Client: The target is a DUF2577 domain-containing protein, possibly just one domain of it. The site spans strands, neighbouring loops and a short helical stretch.

Target sequence: MSLIDLIKTVAVKAVEATNPVNVLFGTVVSESPLAIQIHQRLKLTEEFLVVTEQAEQANLKGGDKVILLRVQGGQQFVVLDKVVK

Starting nanobody sequence: QVKLEESGGGLVQAGGSLRLSCAASERSLSTSLMAWFRQAPGAEREFVAVITWRKGSPYYADSVKGRFTISRDNAKVTVYLQMNNLKREDTAVYFCAVGRLPFYSEDPSEVEYWGQGTQVTVSS

Predicted complex (target, then binder):
């Protein structure tokens, strides 16, 4: 591994530590209160979810797949819509 | 140094009720997810309930839904578990737990801080 490769790796990890905006997929695991599983062991509670009008009107049910945007910093997640396939 | 102190455990007859309390030593935990887990003899720790700090939104394991109620008092940095209609299978050591934001996990390995535990014994 060259010095330049090491510098690039450290720079990428430094950016990733800021929790930049990213697209995530999740599965609804509770309807009321809403909870969305984003990882095998990790579930987002409703306090961290910002539900769009479109996603609210989709009447999300357990097992539904959703697309999420992680807000910079990783403390808020926008539920954009239900994913149908 | 973070300390979680549970209280309110004891011996109770089936069908009875108990209220558990857990006080956190650090004011900073008033903005944390607070949860209860339990461990029966010879079993692994299992998730019971979790509550959010801002809206107080509760999430429960299926085995306790409708019988247990989790609540919190953010001013006292204290979480409560009201247990009604207790059954013999509810006999366990109950542990207060704090998880990291912005998510919770039912996996004990994801818990950040544990309390000492309080024994709940349900007799027939």
């Amino acid at each position: 591994m060259s010095l330049i490769d090491l510098i690039k790796t450290v720079a990428v990890k430094a950016v990733e530590a800021t929790n930049p905006v990213n697209v995530l997929f999740g599965t609804v695991v509770s309807e009321s209160p809403l909870a969305i599983q984003i990882h095998q062991r990790l579930k987002l509670t409703e306090e961290f979810l910002v539900v769009t009008e479109q996603a609210e009107q989709a009447n999300l049910k357990g097992g539904d797949k959703v697309i999420l945007l992680r807000v910079q910093g990783g403390q808020q997640f926008v539920v954009l819509d239900k994913v149908v396939k | 140094q973070v300390k979680l102190e549970e209280s309110g455990g004891g011996l109770v007859q089936a069908g009875g009720s108990l209220r558990l309390s857990c006080a956190a030593s650090e004011r900073s935990l008033s903005t944390s997810l607070m949860a209860w887990f339990r461990q029966a003899p010879g079993a692994e720790r299992e998730f019971v309930a979790v509550i959010t700090w801002r809206k107080g939104s509760p999430y429960y394991a299926d085995s306790v839904k409708g019988r247990f109620t989790i609540s919190r008092d953010n001013a006292k940095v204290t979480v409560y578990l009201q247990m009604n209609n207790l059954k013999r299978e509810d006999t366990a050591v109950y542990f207060c737990a704090v998880g990291r934001l912005p998510f919770y996990s039912e996996d004990p390995s994801e818990v950040e801080y544990w309390g000492q535990g309080t024994q709940v014994t349900v007799s027939s």

Consultant: Every structure and binding verdict here is predicted rather than measured. Numbering runs sequentially along each chain, not by an antibody scheme. The binder's CDR2 loop meets the target around Pro33 and the acidic helix residues Glu46 and Glu47. CDR3 follows the target's Leu42 to Leu44 strand, reaching Arg41 and Phe48.

Client: Is the binder substitution Ser57 to His bad news for binding?

Consultant: Yes, it is predicted to be very bad news. In CDR2, Ser57 rests against target Pro33 and hydrogen-bonds to Glu46. With histidine, no reliable binding arrangement emerges, perhaps because the ring cannot reproduce the small hydroxyl's fit. The starting design remains the current lead.

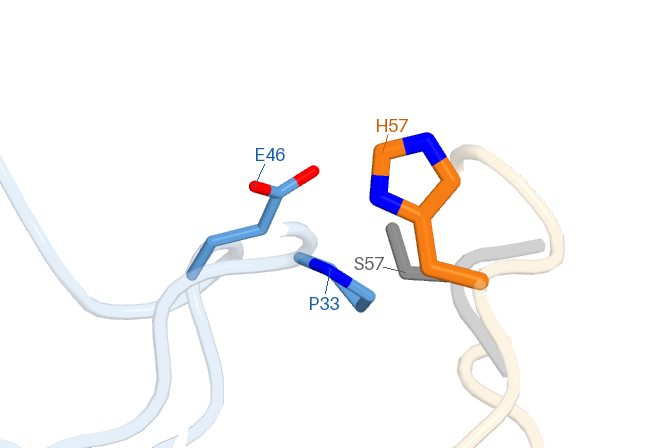
Ser57 to His beside target Pro33 and Glu46, with the old side chain gray, the new one orange and target residues blue. Dashes in these pictures mark polar contacts in a single prediction; the text goes by what most predictions agree on, which may be fewer bonds.

Client: Is Thr52 to Tyr, Tyr104 to Thr and Glu106 to Ile a gain, a loss or neutral?

Consultant: A large predicted loss. Binder Thr52 touches target Thr45 and Glu47, binder Tyr104 lies against target Lys43 and Thr45, and binder Glu106 forms a salt bridge with that lysine. The variant cannot be placed confidently. Isoleucine removes a complementary charge, but any of the three could be responsible.

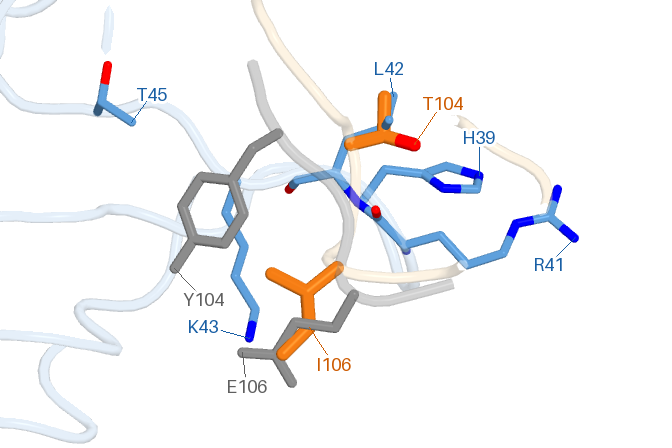
Tyr104 to Thr and Glu106 to Ile, overlaid on the earlier pose near target Lys43 and Thr45.

Client: Does Gly56 to Asn, with Tyr104 to Gln and Glu106 to Tyr, enhance binding?

Consultant: No, it sharply reduces predicted binding, leaving no dependable pose. Binder Gly56 only grazes target Glu47. Losing the aromatic ring and negative charge beside target Lys43 is a plausible cause, though neither is isolated.

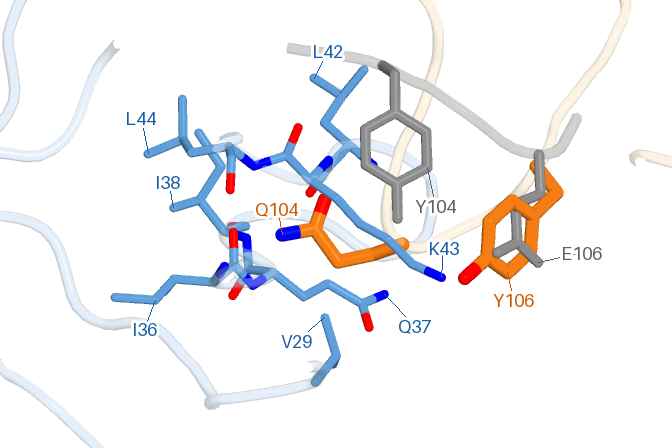
Tyr104 to Gln and Glu106 to Tyr, overlaid on the earlier pose near target Leu42, Lys43 and Leu44.

Client: Were the binder to carry Ser32 to Tyr and Leu101 to Pro, how would it fare?

Consultant: Likely better, and this becomes the current lead. Position 32, in CDR1, has no consistent target contact either way. In CDR3, Pro101 keeps leucine's contact with target Phe48. Binder Glu110 now nestles against target Arg41, while binder Trp53 loses its contact with Phe48. Proline may steady the loop, but the credit belongs to the pair.

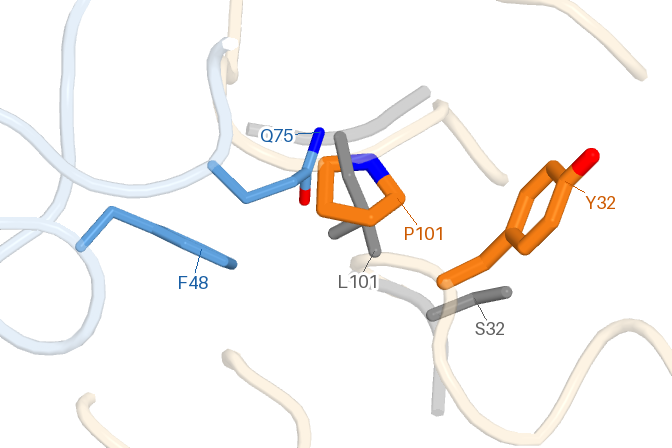
Leu101 to Pro and Ser32 to Tyr, with target Phe48 and Gln75.

Client: Does Thr52 to Ile with Tyr104 to Trp represent an improvement?

Consultant: No, a large predicted regression, with no convincing placement. Binder Thr52 hydrogen-bonds to target Glu47 in the current lead, which isoleucine's side chain cannot do. Tryptophan stays aromatic but may be too bulky beside target Lys43 and Thr45.

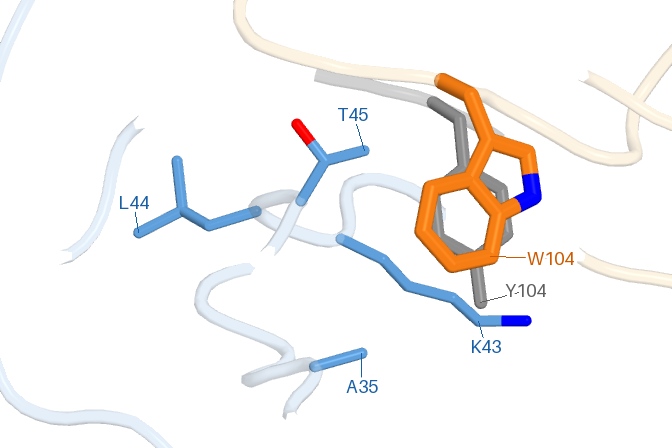
Tyr104 to Trp near target Ala35, Lys43 and Thr45.

Client: Is Phe103 to Ala bad news?

Consultant: No, the prediction is good news, and Ala103 joins the current lead. The CDR3 phenylalanine contacts target Ile38, Leu42, Leu44 and Phe77, whereas alanine sits against Leu42, Lys43 and Leu44. Binder Pro102 gains a backbone hydrogen bond with target Thr45, and binder Lys55 gains contact with target Glu46. The smaller side chain may let the loop settle closer along the strand.

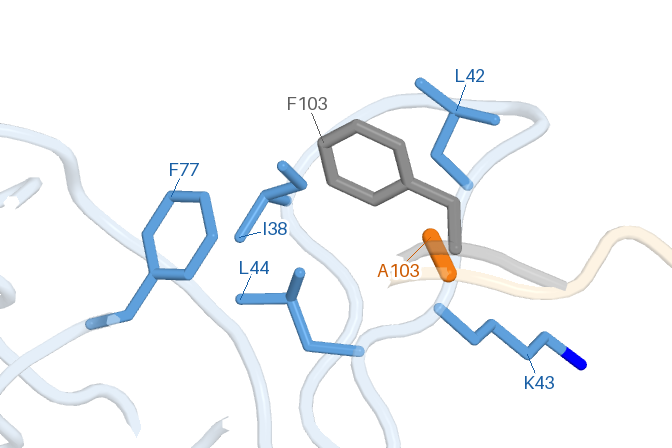
Phe103 to Ala among target Ile38, Leu42, Lys43, Leu44 and Phe77.

Client: How would you label Pro58 to Ala, Pro101 to Gly and Ala103 to Phe: gain, loss or neutral?

Consultant: A large computed loss. Binder position 58 just brushes target Pro33 either way, while Gly101 largely lets go of target Phe48. The restored phenylalanine reaches target Ile38, but binder Pro102 loses its bond to target Thr45, consistent with the previous step. Binder Arg54 also loses a hydrogen bond to target Glu47, and binder Glu110 its packing against target Arg41.

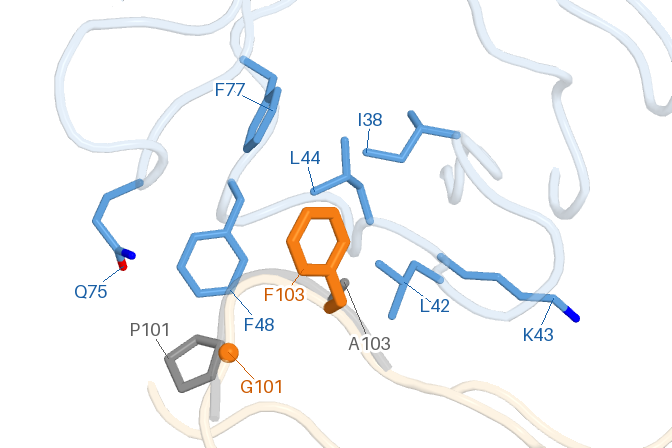
Ala103 to Phe and Pro101 to Gly near target Ile38, Leu42, Leu44 and Phe48.

Client: Do Trp53 to Glu, Gly56 to Gln and Glu106 to Asp enhance binding?

Consultant: Yes, they enhance predicted binding, and all three enter the current lead. The contacts do not explain why. Binder Asp106 keeps the salt bridge to target Lys43, and position 56 still only skims target Glu47. Binder Glu53 replaces a glancing contact with a negative charge near that same glutamate, which would normally be unfavorable.

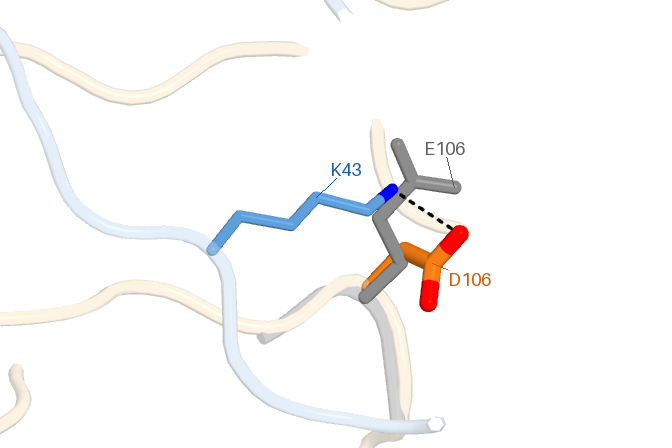
Glu106 to Asp beside target Lys43.

Client: With Ala103 to Glu, how would the binder fare against the current lead?

Consultant: Likely far worse. Alanine's contacts with target Leu42, Lys43 and Leu44 dwindle to a faint touch on Leu42. A longer, charged side chain probably suits these leucines poorly, despite the lysine between them.

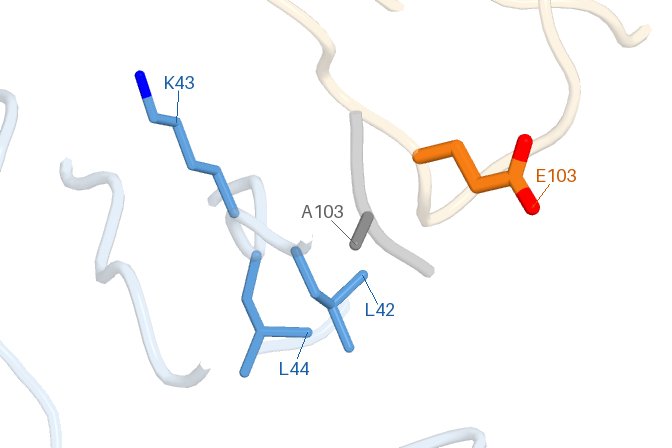
Ala103 to Glu beside target Leu42, Lys43 and Leu44.

Client: Is Pro102 to Val an improvement?

Consultant: No, a severe modelled regression. This CDR3 proline fits against target Leu44, Phe48 and Phe77 while its backbone bonds to Thr45. Valine loses that bond and merely brushes target Leu44, Phe48, Gly74 and Gln75. Binder Pro101 also loses its packing against Phe48. Hydrophobicity alone seems insufficient, so proline's shape and backbone restraint probably matter.

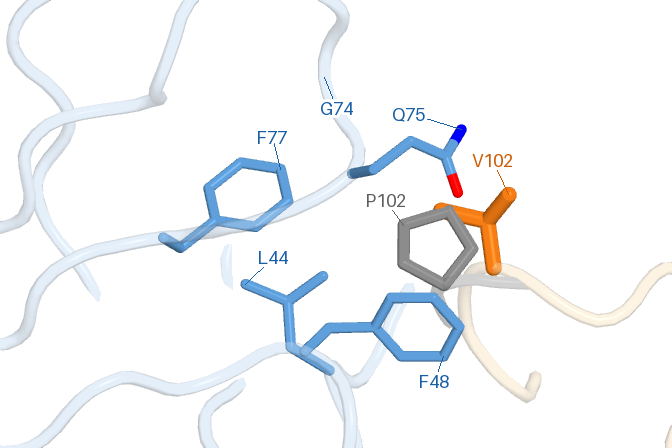
Pro102 to Val near target Leu44, Phe48 and Phe77.

Client: Are Arg54 to Lys, Lys55 to Tyr and Asp107 to Glu bad news?

Consultant: Yes, very bad news for predicted binding, with no trustworthy pose. Binder Arg54 and Lys55 hydrogen-bond to target Glu47 and bring positive charge to the acidic helix, while binder Asp107 pairs with target Arg41. Tyrosine removes a charge, and the other substitutions alter reach and geometry. Their effects cannot be separated.

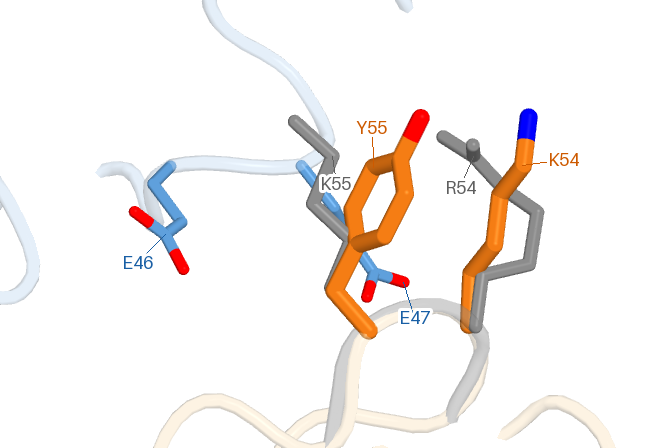
Lys55 to Tyr and Arg54 to Lys, overlaid on the earlier pose beside target Glu46 and Glu47.

Client: Gain, loss or neutral for Thr52 to Asp, Pro58 to Asn and Ser105 to Glu?

Consultant: A heavy predicted loss, and the binder's placement becomes uncertain. Aspartate may repel target Glu47 where threonine offers a hydrogen bond. In CDR3, glutamate cannot replace serine as a donor to the backbone of target Arg41. Binder Pro58 has little contact to lose, though it may shape its loop.

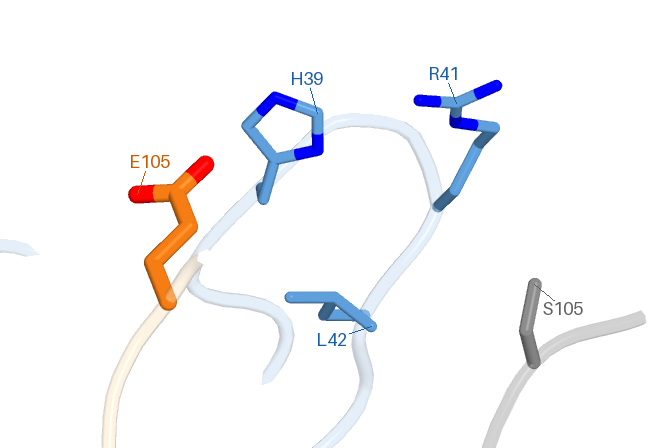
Ser105 to Glu, overlaid on the earlier pose near target His39, Arg41 and Leu42.

Client: Does Ser57 to Phe with Ala103 to Val enhance binding?

Consultant: No, computed binding falls steeply and no clear pose remains. Both enlarge small contact residues. Phenylalanine gives up the hydrogen bond to target Glu46, echoing the histidine result, and branched valine may crowd the target's Leu42 to Leu44 strand.

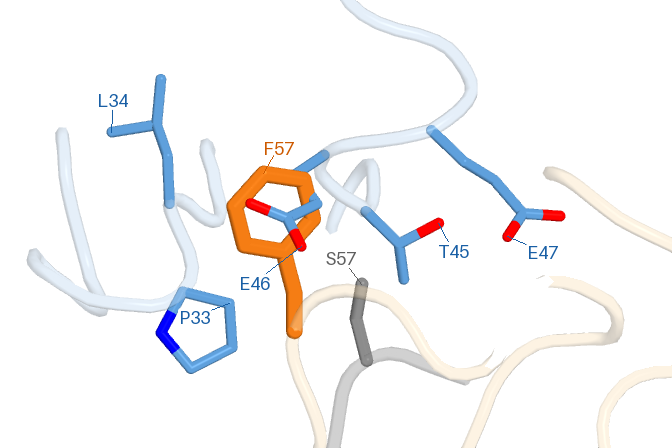
Ser57 to Phe, overlaid on the earlier pose near target Pro33 and Glu46.

Client: Were it to carry Pro101 to Leu, Pro102 to His and Asp107 to Tyr, how would it fare?

Consultant: Likely far worse, without a credible docking arrangement. Leu101 contacts target Phe48 in the starting design, so suspicion falls more on the others. Histidine replaces the proline on the target's hydrophobic patch, and tyrosine cannot keep the salt bridge to target Arg41.

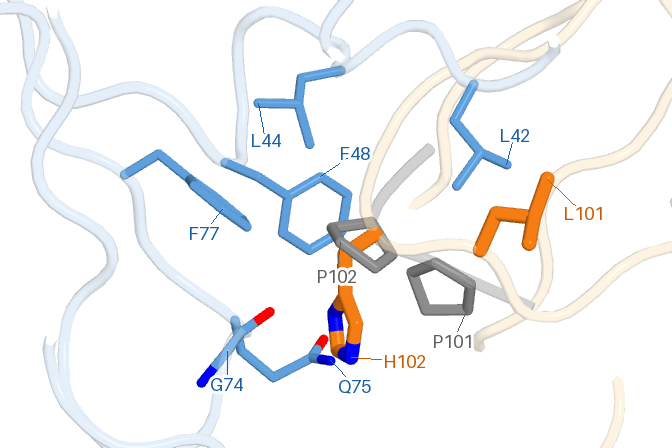
Pro102 to His and Pro101 to Leu, overlaid on the earlier pose near target Leu44, Phe48 and Phe77.

Client: Does Tyr59 to Ala with Ala103 to Ile represent an improvement?

Consultant: No, a major predicted regression, leaving the pose unresolved. In CDR2, Tyr59 spreads across target Ser30, Pro33, Leu34, Ala35 and Thr45, and hydrogen-bonds to the backbones of Leu34 and Glu46. Alanine offers neither ring nor hydroxyl, although added bulk at binder position 103 may also contribute.

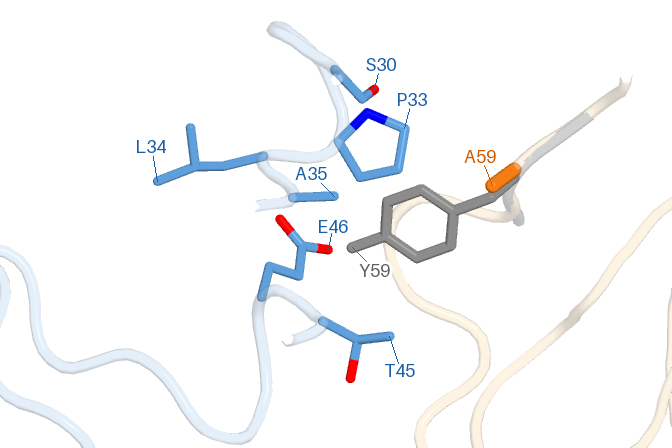
Tyr59 to Ala among target Ser30, Pro33, Leu34, Ala35, Thr45 and Glu46.

Client: Are Tyr59 to Pro, Tyr104 to Gly and Ser105 to Asp bad news?

Consultant: Yes, expected binding is far worse, with no reliable fit. Both tyrosine rings beside target Thr45 disappear, and glycine may loosen the backbone pairing with target Lys43. Aspartate also lacks the hydroxyl that bonds to target Arg41's backbone.

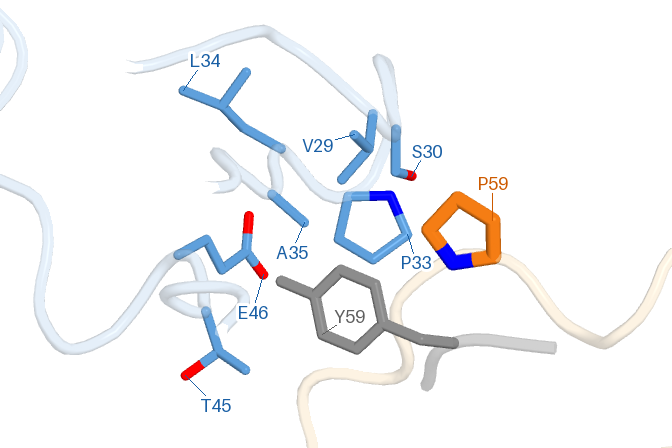
Tyr59 to Pro, overlaid on the earlier pose near target Pro33, Leu34 and Thr45.

Client: Is Ser57 to Gly with Ser109 to Glu a gain, a loss or neutral?

Consultant: A large predicted loss, with no well-defined pose. Glycine removes the hydroxyl that bonds to target Glu46, suggesting that smallness alone is insufficient. In CDR3, Ser109 scarcely reaches target Arg41, but its substitution cannot be excluded as a cause.

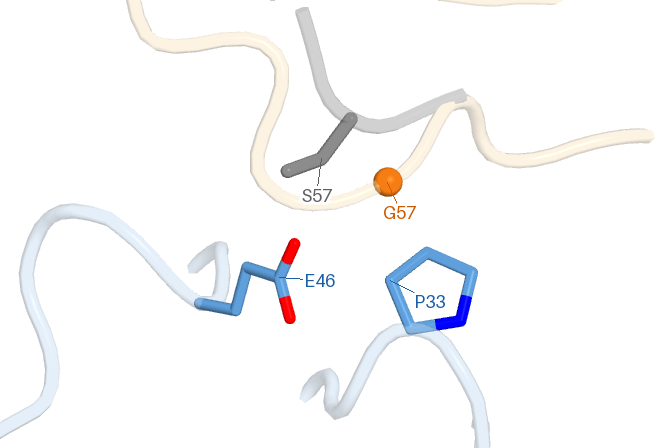
Ser57 to Gly, overlaid on the earlier pose beside target Pro33 and Glu46.

Client: Which design comes out best overall?

Consultant: The one carrying Ser32 to Tyr, Trp53 to Glu, Gly56 to Gln, Leu101 to Pro, Phe103 to Ala and Glu106 to Asp. It is predicted to bind far better than the start, with moderate confidence in its interface.

Final sequence: QVKLEESGGGLVQAGGSLRLSCAASERSLSTYLMAWFRQAPGAEREFVAVITERKQSPYYADSVKGRFTISRDNAKVTVYLQMNNLKREDTAVYFCAVGRPPAYSDDPSEVEYWGQGTQVTVSS

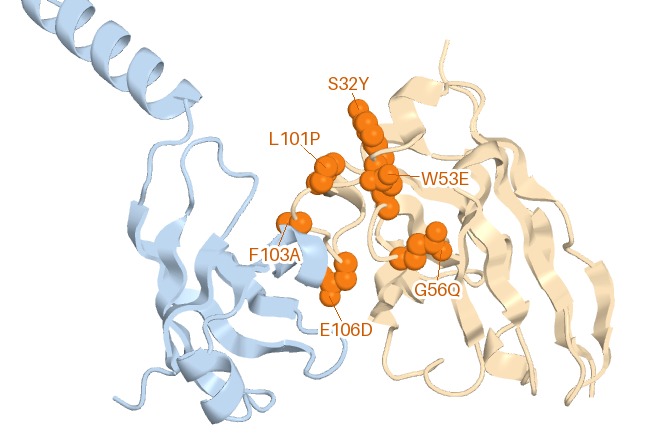
The whole final complex, with the target pale blue, the binder pale orange and side chains that differ from the start as orange spheres.

Client: What does this target want from a binder?

Consultant: The predictions favor a compact CDR3 lying along the target's strand. Binder Pro101 and Pro102 cover the hydrophobic patch around target Phe48, small Ala103 meets the target's leucines, and binder Tyr104 pairs backbones with target Lys43. Next come binder Ser105, donating a hydrogen bond, and acidic residues at 106, 107 and 110, facing target Lys43 and Arg41.

In CDR2, they favor small hydroxyl side chains at 52 and 57 and basic ones at 54 and 55 for the target's acidic helix, plus Tyr59 for packing and hydrogen bonds.

The clearest evidence comes from single substitutions, which argue against histidine at 57, valine at 102, and phenylalanine or glutamate at 103. Combined steps suggest, less directly, avoiding changes to Thr52, either interface tyrosine or the complementary charges.